# Nanobody variants against a bacteriocin immunity protein

The target is a bacterial bacteriocin immunity protein. Its site consists of a loop and the helices on either side.

Target sequence: MKNNKFFNKILELTETALATPEIKKDKNLCEILEKVKDSAAKGEFYYDYKKEFQPAISGFTIRNGFSTPKVLLELLAEVKTPKAWSGL

Starting nanobody (VHH): EVQLVESGGGLVQPGGSLTLSCAASGFTDDDDPDAWYRQAPGKKRELVAGILFYDELYYDDSVKGRFTISRDNAKNSVYLQMNSLRAEDTAVYYCARSTYRGSPGSRLVWGQGTLVTVSS

Folding the sequences together gives this model.
Amino acid sequence: MKNNKFFNKILELTETALATPEIKKDKNLCEILEKVKDSAAKGEFYYDYKKEFQPAISGFTIRNGFSTPKVLLELLAEVKTPKAWSGL
Amino acid sequence: EVQLVESGGGLVQPGGSLTLSCAASGFTDDDDPDAWYRQAPGKKRELVAGILFYDELYYDDSVKGRFTISRDNAKNSVYLQMNSLRAEDTAVYYCARSTYRGSPGSRLVWGQGTLVTVSS
Repeated sequence: MKNNKFFNKILELTETALATPEIKKDKNLCEILEKVKDSAAKGEFYYDYKKEFQPAISGFTIRNGFSTPKVLLELLAEVKTPKAWSGL
Repeated sequence: EVQLVESGGGLVQPGGSLTLSCAASGFTDDDDPDAWYRQAPGKKRELVAGILFYDELYYDDSVKGRFTISRDNAKNSVYLQMNSLRAEDTAVYYCARSTYRGSPGSRLVWGQGTLVTVSS
């Protein structure tokens, strides 16, 4: 299946993120990461219609001494947001 | 070598304004998050303002409406415009930028700091 590699990548990234000690302490970010993981597990693209994914990572970054694990940067690059659409 | 150099600190009266500048060199990613921190005597260093992902701006509640963070990638510089200054804004101000070196994540690179004193 053409998208199997993409969903497996998202699953790996979200599992890595959810296992990261500083991320595990952040309930809001974990809830959103679980949504992304669940979508990928179903073979479905995660579309962030509520615009919650990027703010969750920014909020975590602020609380984590302005430090962002690489796995979250990779997820930001892979997850589509309404901003990408609004380049209209 | 990665470096951040702050400038623009000084003595200013309450209600006055200052612009802090931070010249960055040695960085290879123009989209790395940038921040200004401050540390008053006897206090912990605290985040004042930041530029995060997709140019999202953050301000501490104590400075909202008075301070503005901006970035000029062509000049590789970050600025903090400080208006309506108060005595409680007196601190050493540090610019910081995330850098992604090493395996687990980013770490901050710090400037040397610039002193802002707000006093009549």

Nothing here is measured at the bench: structures and binding effects alike are model predictions. Numbering is sequential along each chain, with no antibody scheme applied.

At the start, binder P33, A35, L47, L52 and L108 surround F66 in the target loop, while binder S98 and S106 hydrogen-bond to that loop's backbone. CDR2 lies against the target helix carrying Q54, S58 and I62.

## Around target F66 and I62

Candidate 1, L to N at position 108: a predicted regression from the starting design. Binder L108, in CDR3, rests against target F66, and with asparagine the model finds no reliable binding arrangement. A polar amide is probably a poor partner for the phenyl ring. The start remains the running best.

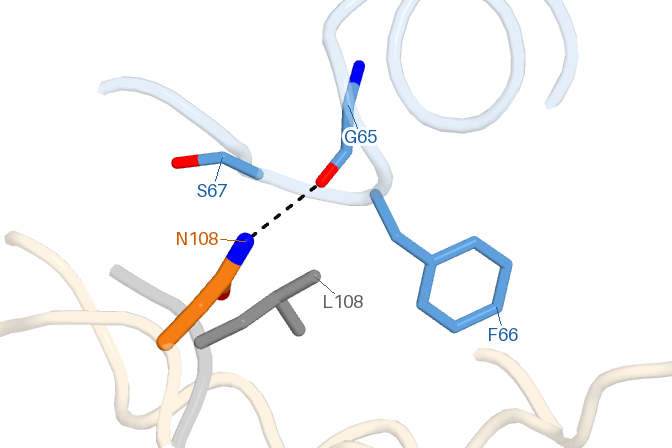
L to N at position 108 near target G65, F66 and S67, with the old side chain gray, the new one orange and target residues blue. In every panel, a dashed line is a polar contact in that particular model; the text follows the consensus of the predictions, so the two can differ.

In candidate 2, introducing L to T at position 108 leaves predicted affinity about the same. Threonine trades packing against target F66 for hydrogen bonds to the backbone of target G65 and F66. Binder L47 also loses F66, while binder S106 gains packing with target T68. Gains and losses plausibly cancel, and leucine stays.

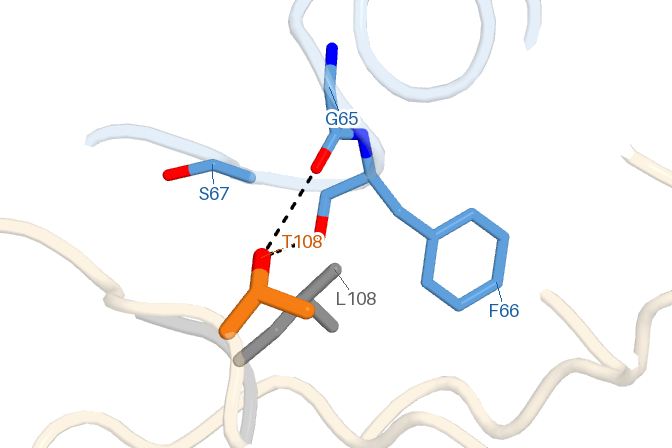
L to T at position 108, with target G65, F66 and S67.

Here's what candidate 3, D to T at position 34 with R to D at position 101, does: it raises predicted affinity. Binder residue 34 only grazes target F66 in either form, and residue 101 has no lasting target contact. The contacts do not explain the gain, and neither swap can be credited alone. Both enter the running best.

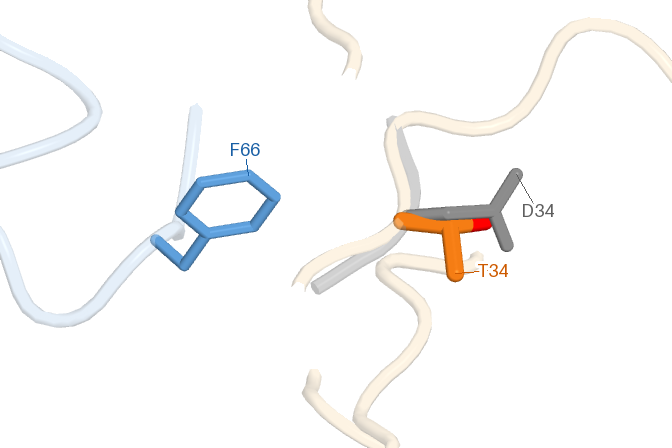
D to T at position 34, with target F66.

My read on candidate 4, P to Y at position 33: probably a loss in modelled affinity. In CDR1, tyrosine keeps proline's contact with target F66, reaches target T61 and hydrogen-bonds to the backbone of target T68. Proline's restraint on loop shape may be worth more than these additions, and it stays.

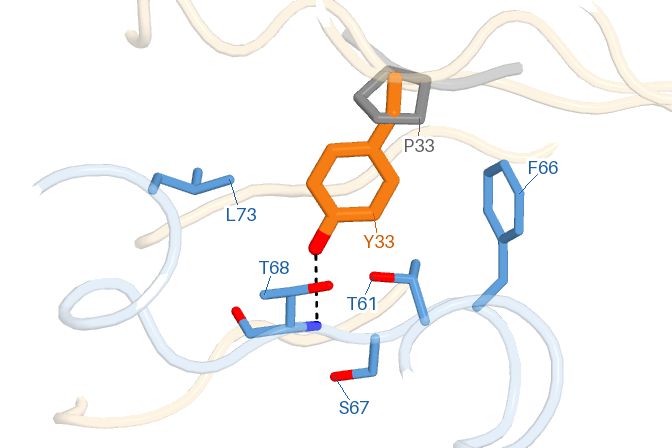
P to Y at position 33, with target T61, F66 and T68.

Candidate 5, L to F at position 108: a large predicted regression from the running best. Leucine's contact with target F66 gives way to a complex the model cannot place with confidence. Aromatic rings often pair well, but this space may be too tight for a second one. The swap is dropped.

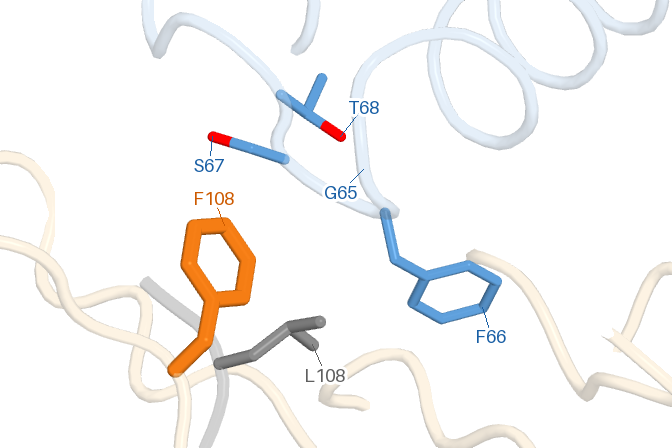
L to F at position 108, laid onto the earlier design's pose, with target G65, F66, S67 and T68.

In candidate 6, introducing T to Y at position 34 increases predicted affinity. Tyrosine, like threonine, only brushes target F66, and binder F53 loses contact with target L76. These contacts offer no explanation, though an indirect effect on CDR1 shape is possible. Binder Y34 joins the running best.

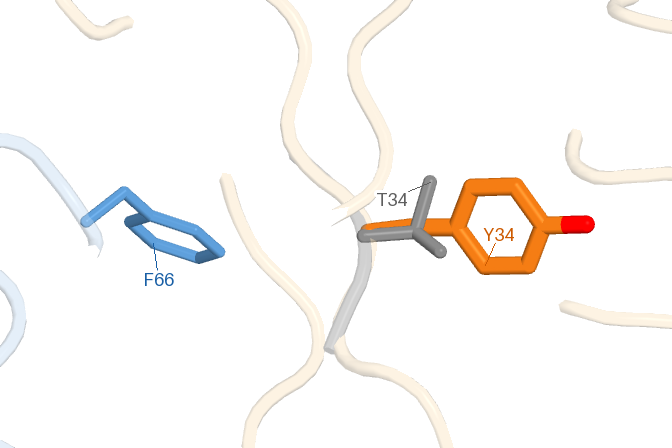
T to Y at position 34, with target F66.

Candidate 7, G to A at position 50, lowers computed affinity. The added methyl group presses on target F66, which glycine hardly reaches, but binder L47 loses its F66 packing and binder S98 its bond to the F66 backbone. Glycine seems to leave room for the ring to seat, and it is kept.

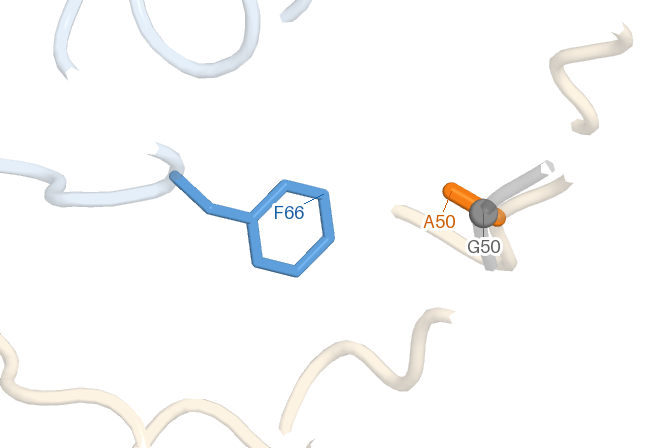
G to A at position 50, with target F66.

My read on candidate 8, L to Y at position 108: probably a large loss in predicted affinity. Where leucine sits against target F66, tyrosine yields no dependable complex. Together with the phenylalanine result, this suggests that ring bulk is the problem, with or without a hydroxyl. Leucine stays.

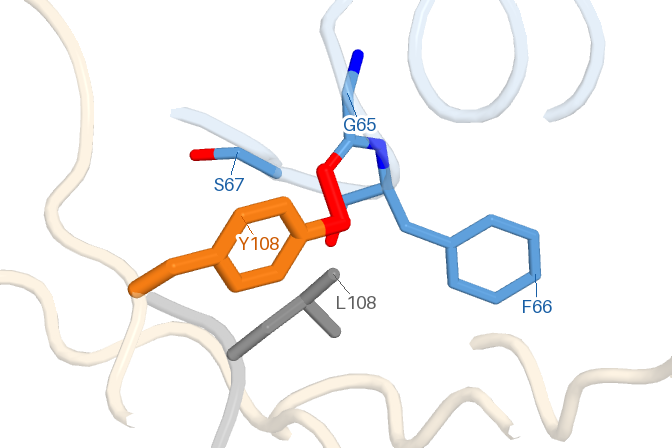
L to Y at position 108, with target G65, F66 and S67.

Candidate 9, Y to I at position 58: a predicted regression from the running best. Both side chains contact target I62, but with isoleucine, binder L52 no longer meets target S58. The broad ring may help support neighbouring CDR2 packing. Tyrosine is retained.

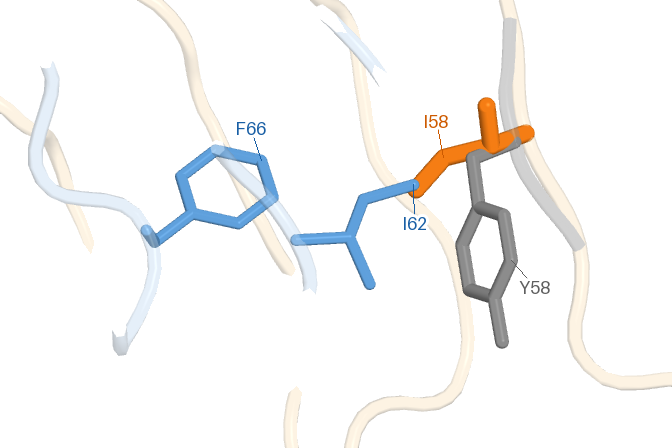
Y to I at position 58, with target I62 and F66.

## The target loop and its flanking helices

In candidate 10, introducing S to I at position 98 with G to L at position 105 sharply decreases predicted affinity. Beforehand, binder S98 hydrogen-bonds to the target F66 backbone and binder G105 skims target S67, T68 and P69; afterwards, the binding geometry is uncertain. Losing the serine hydroxyl is a plausible cause, but the effects are not separated. Neither swap is kept.

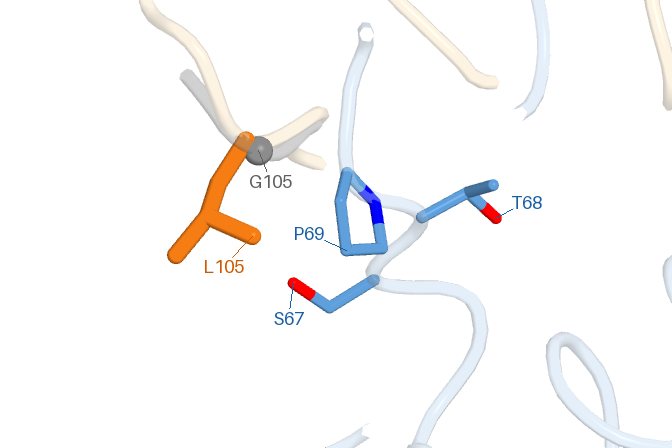
G to L at position 105, with target S67, T68 and P69.

Here's what candidate 11, Y to D at position 34 with E to D at position 56, does: it keeps predicted affinity roughly unchanged. Binder residue 34 still only grazes target F66, and the shorter acid at 56 preserves the hydrogen bond to target S58. The swaps could be individually neutral or offset each other. The running best stands.

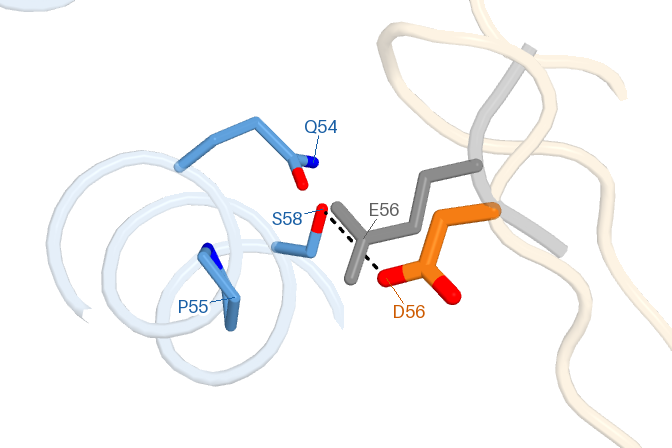
E to D at position 56, with target Q54, P55 and S58.

My read on candidate 12, G to N at position 105: probably no real difference in modelled affinity. Glycine lies at the edge of contact with target S67, T68 and P69, whereas asparagine settles against P69. There appears to be room for a side chain, though this small contact brings no clear benefit. The swap is not carried forward.

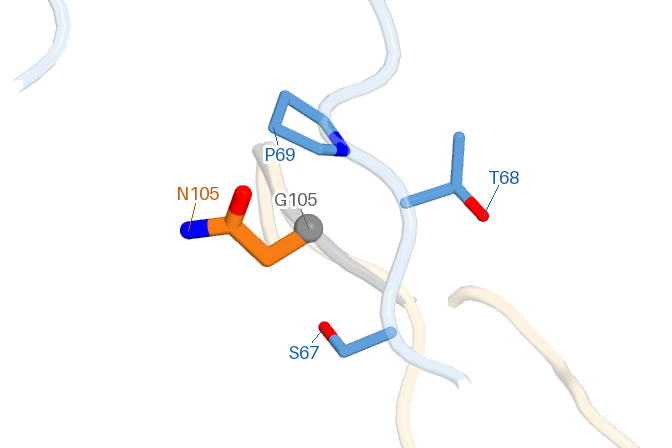
G to N at position 105, with target S67, T68 and P69.

Candidate 13, Y to D at position 54 with S to N at position 106: a large predicted regression. In the running best, binder Y54 lies against target Q54, L76 and K80, and binder S106 hydrogen-bonds to target S67 and T68. The variant has no trustworthy placement, so its contacts cannot apportion the loss. Both swaps are dropped.

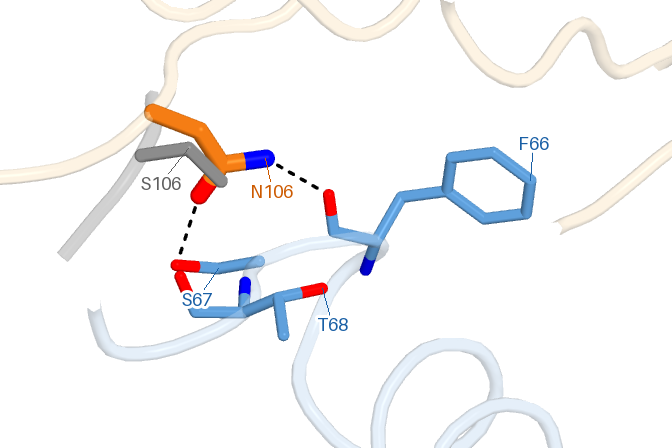
S to N at position 106, with target F66, S67 and T68.

In candidate 14, introducing Y to D at position 54 alone greatly decreases predicted affinity. Aspartate keeps target Q54 and forms a salt bridge with target K80, but gives up the ring's packing against L76 and K80. Binder F53 picks up target Q54 and L76, while binder L47 loses target I62. A charge pair apparently cannot replace the ring's nonpolar surface. This swap could account for candidate 13, leaving asparagine at 106 unresolved. Tyrosine stays.

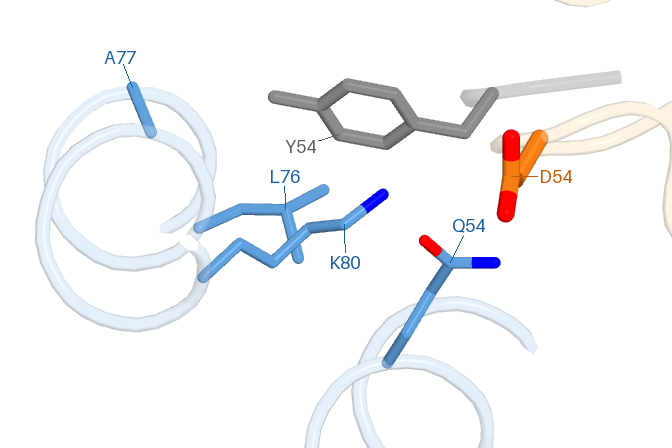
Y to D at position 54, with target Q54, L76, A77 and K80.

## CDR3 along target S67 to K70

Candidate 15, S to W at position 98 with P to I at position 104, lowers computed affinity steeply. Binder S98 and P104 hydrogen-bond to the backbone of target F66 and K70 respectively, and with both replaced no convincing complex emerges. Crowding at 98, a looser loop at 104, or both could be responsible. Neither swap is kept.

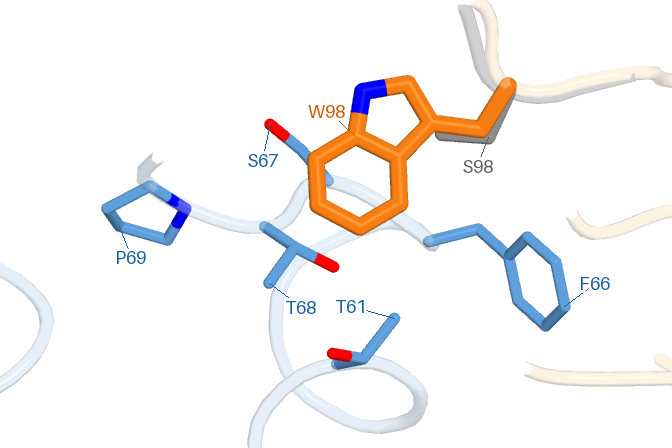
S to W at position 98, laid onto the earlier design's pose, with target T61, F66, S67, T68 and P69.

My read on candidate 16, G to W at position 105: probably a gain in predicted affinity. Tryptophan turns glycine's glancing approach to target S67, T68 and P69 into packing, and extends to target E22 and F60. The broad indole likely covers surface beyond asparagine's reach. Binder W105 joins the running best.

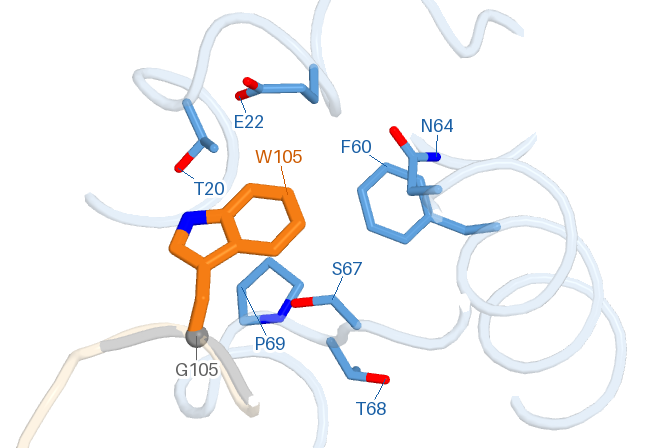
G to W at position 105, with target E22, F60, S67, T68 and P69.

Candidate 17, S to T at position 106: essentially no predicted change from the running best. The hydrogen bonds to target S67 and T68 persist, as expected when backbone and hydroxyl are both preserved. Binder F53 gains target S58 and L76, while binder Y100 exchanges its target T68 bond and L73 packing for a bond to target K70. Serine stays.

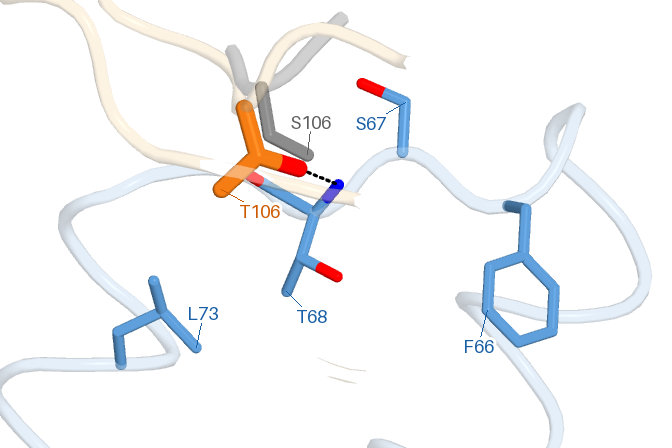
S to T at position 106, with target F66, S67, T68 and L73.

In candidate 18, introducing W to L at position 105 decreases predicted affinity. Leucine still covers target S67, T68 and P69 but falls short of E22 and F60. New packing between binder Y100 and target T68 does not make up the difference. Tryptophan's longer reach seems to be its advantage, and it is retained.

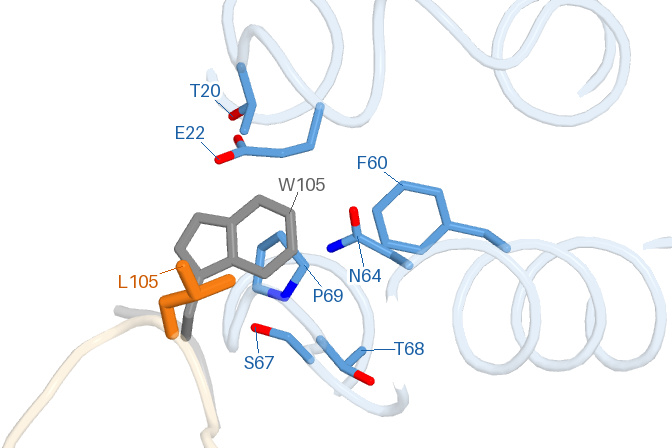
W to L at position 105, with target E22, F60, S67, T68 and P69.

Here's what candidate 19, P to S at position 104, does: it lowers predicted affinity greatly. Serine scarcely meets the target, and the backbone bond to target K70 passes to binder S103. Binder W105 gains a backbone bond to target T68 and packing with K70, but binder F53 loses its target Q54 bond and I57 packing, and binder Y100 its T68 bond. Proline probably holds CDR3 in a register that suits the wider interface. It stays.

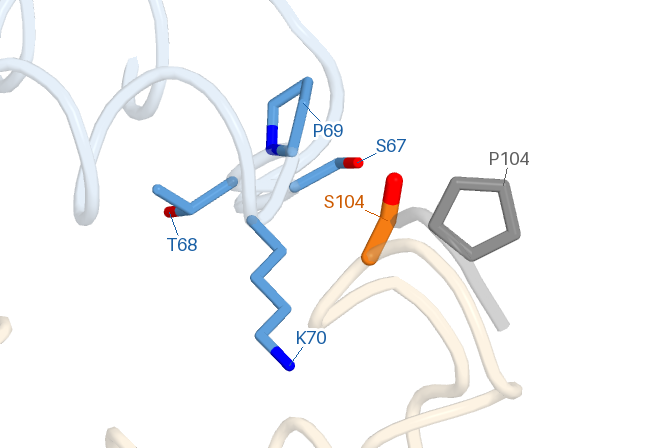
P to S at position 104, with target S67, T68, P69 and K70.

## The whole interface

Candidate 16 is the overall best, with a confidently modelled interface and predicted binding far better than the start. It differs from the start by D to Y at position 34, R to D at position 101 and G to W at position 105.

Final sequence: EVQLVESGGGLVQPGGSLTLSCAASGFTDDDDPYAWYRQAPGKKRELVAGILFYDELYYDDSVKGRFTISRDNAKNSVYLQMNSLRAEDTAVYYCARSTYDGSPWSRLVWGQGTLVTVSS

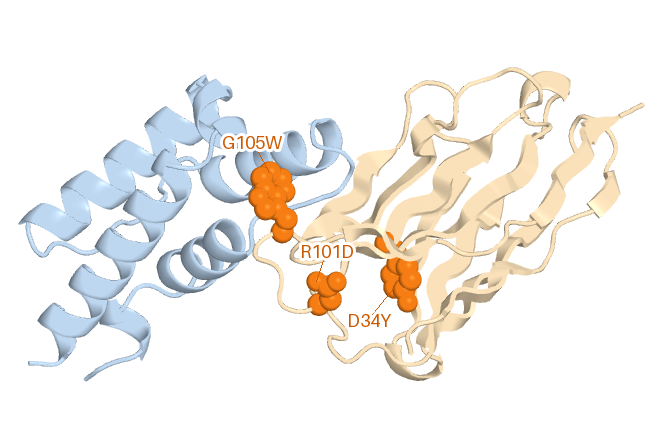
The whole final complex, with the target pale blue, the binder pale orange and side chains that differ from the start as orange spheres.

The predictions favor a snug, largely nonpolar pocket for target F66, formed by binder P33, A35, L47, L52 and L108, with glycine leaving space at 50. At 108, threonine is tolerated, while asparagine and especially phenylalanine or tyrosine are best avoided. Tyrosine at 33 and alanine at 50 are disfavored despite their added contacts.

Against the target helices, they favor tyrosines at binder positions 54 and 58, alongside binder F53 and an acid at 56 that bonds to target S58. Trading the ring at binder 54 for a salt bridge is costly.

Along the target loop, they favor proline at binder 104, a large aromatic at 105, and serine or threonine at 106 to maintain the hydrogen bonds. Keeping binder S98 is prudent, although it is only ever replaced in paired swaps. Binder Y34 and D101 belong to the best design without a clear contact role, and the contribution of D101 alone is unknown.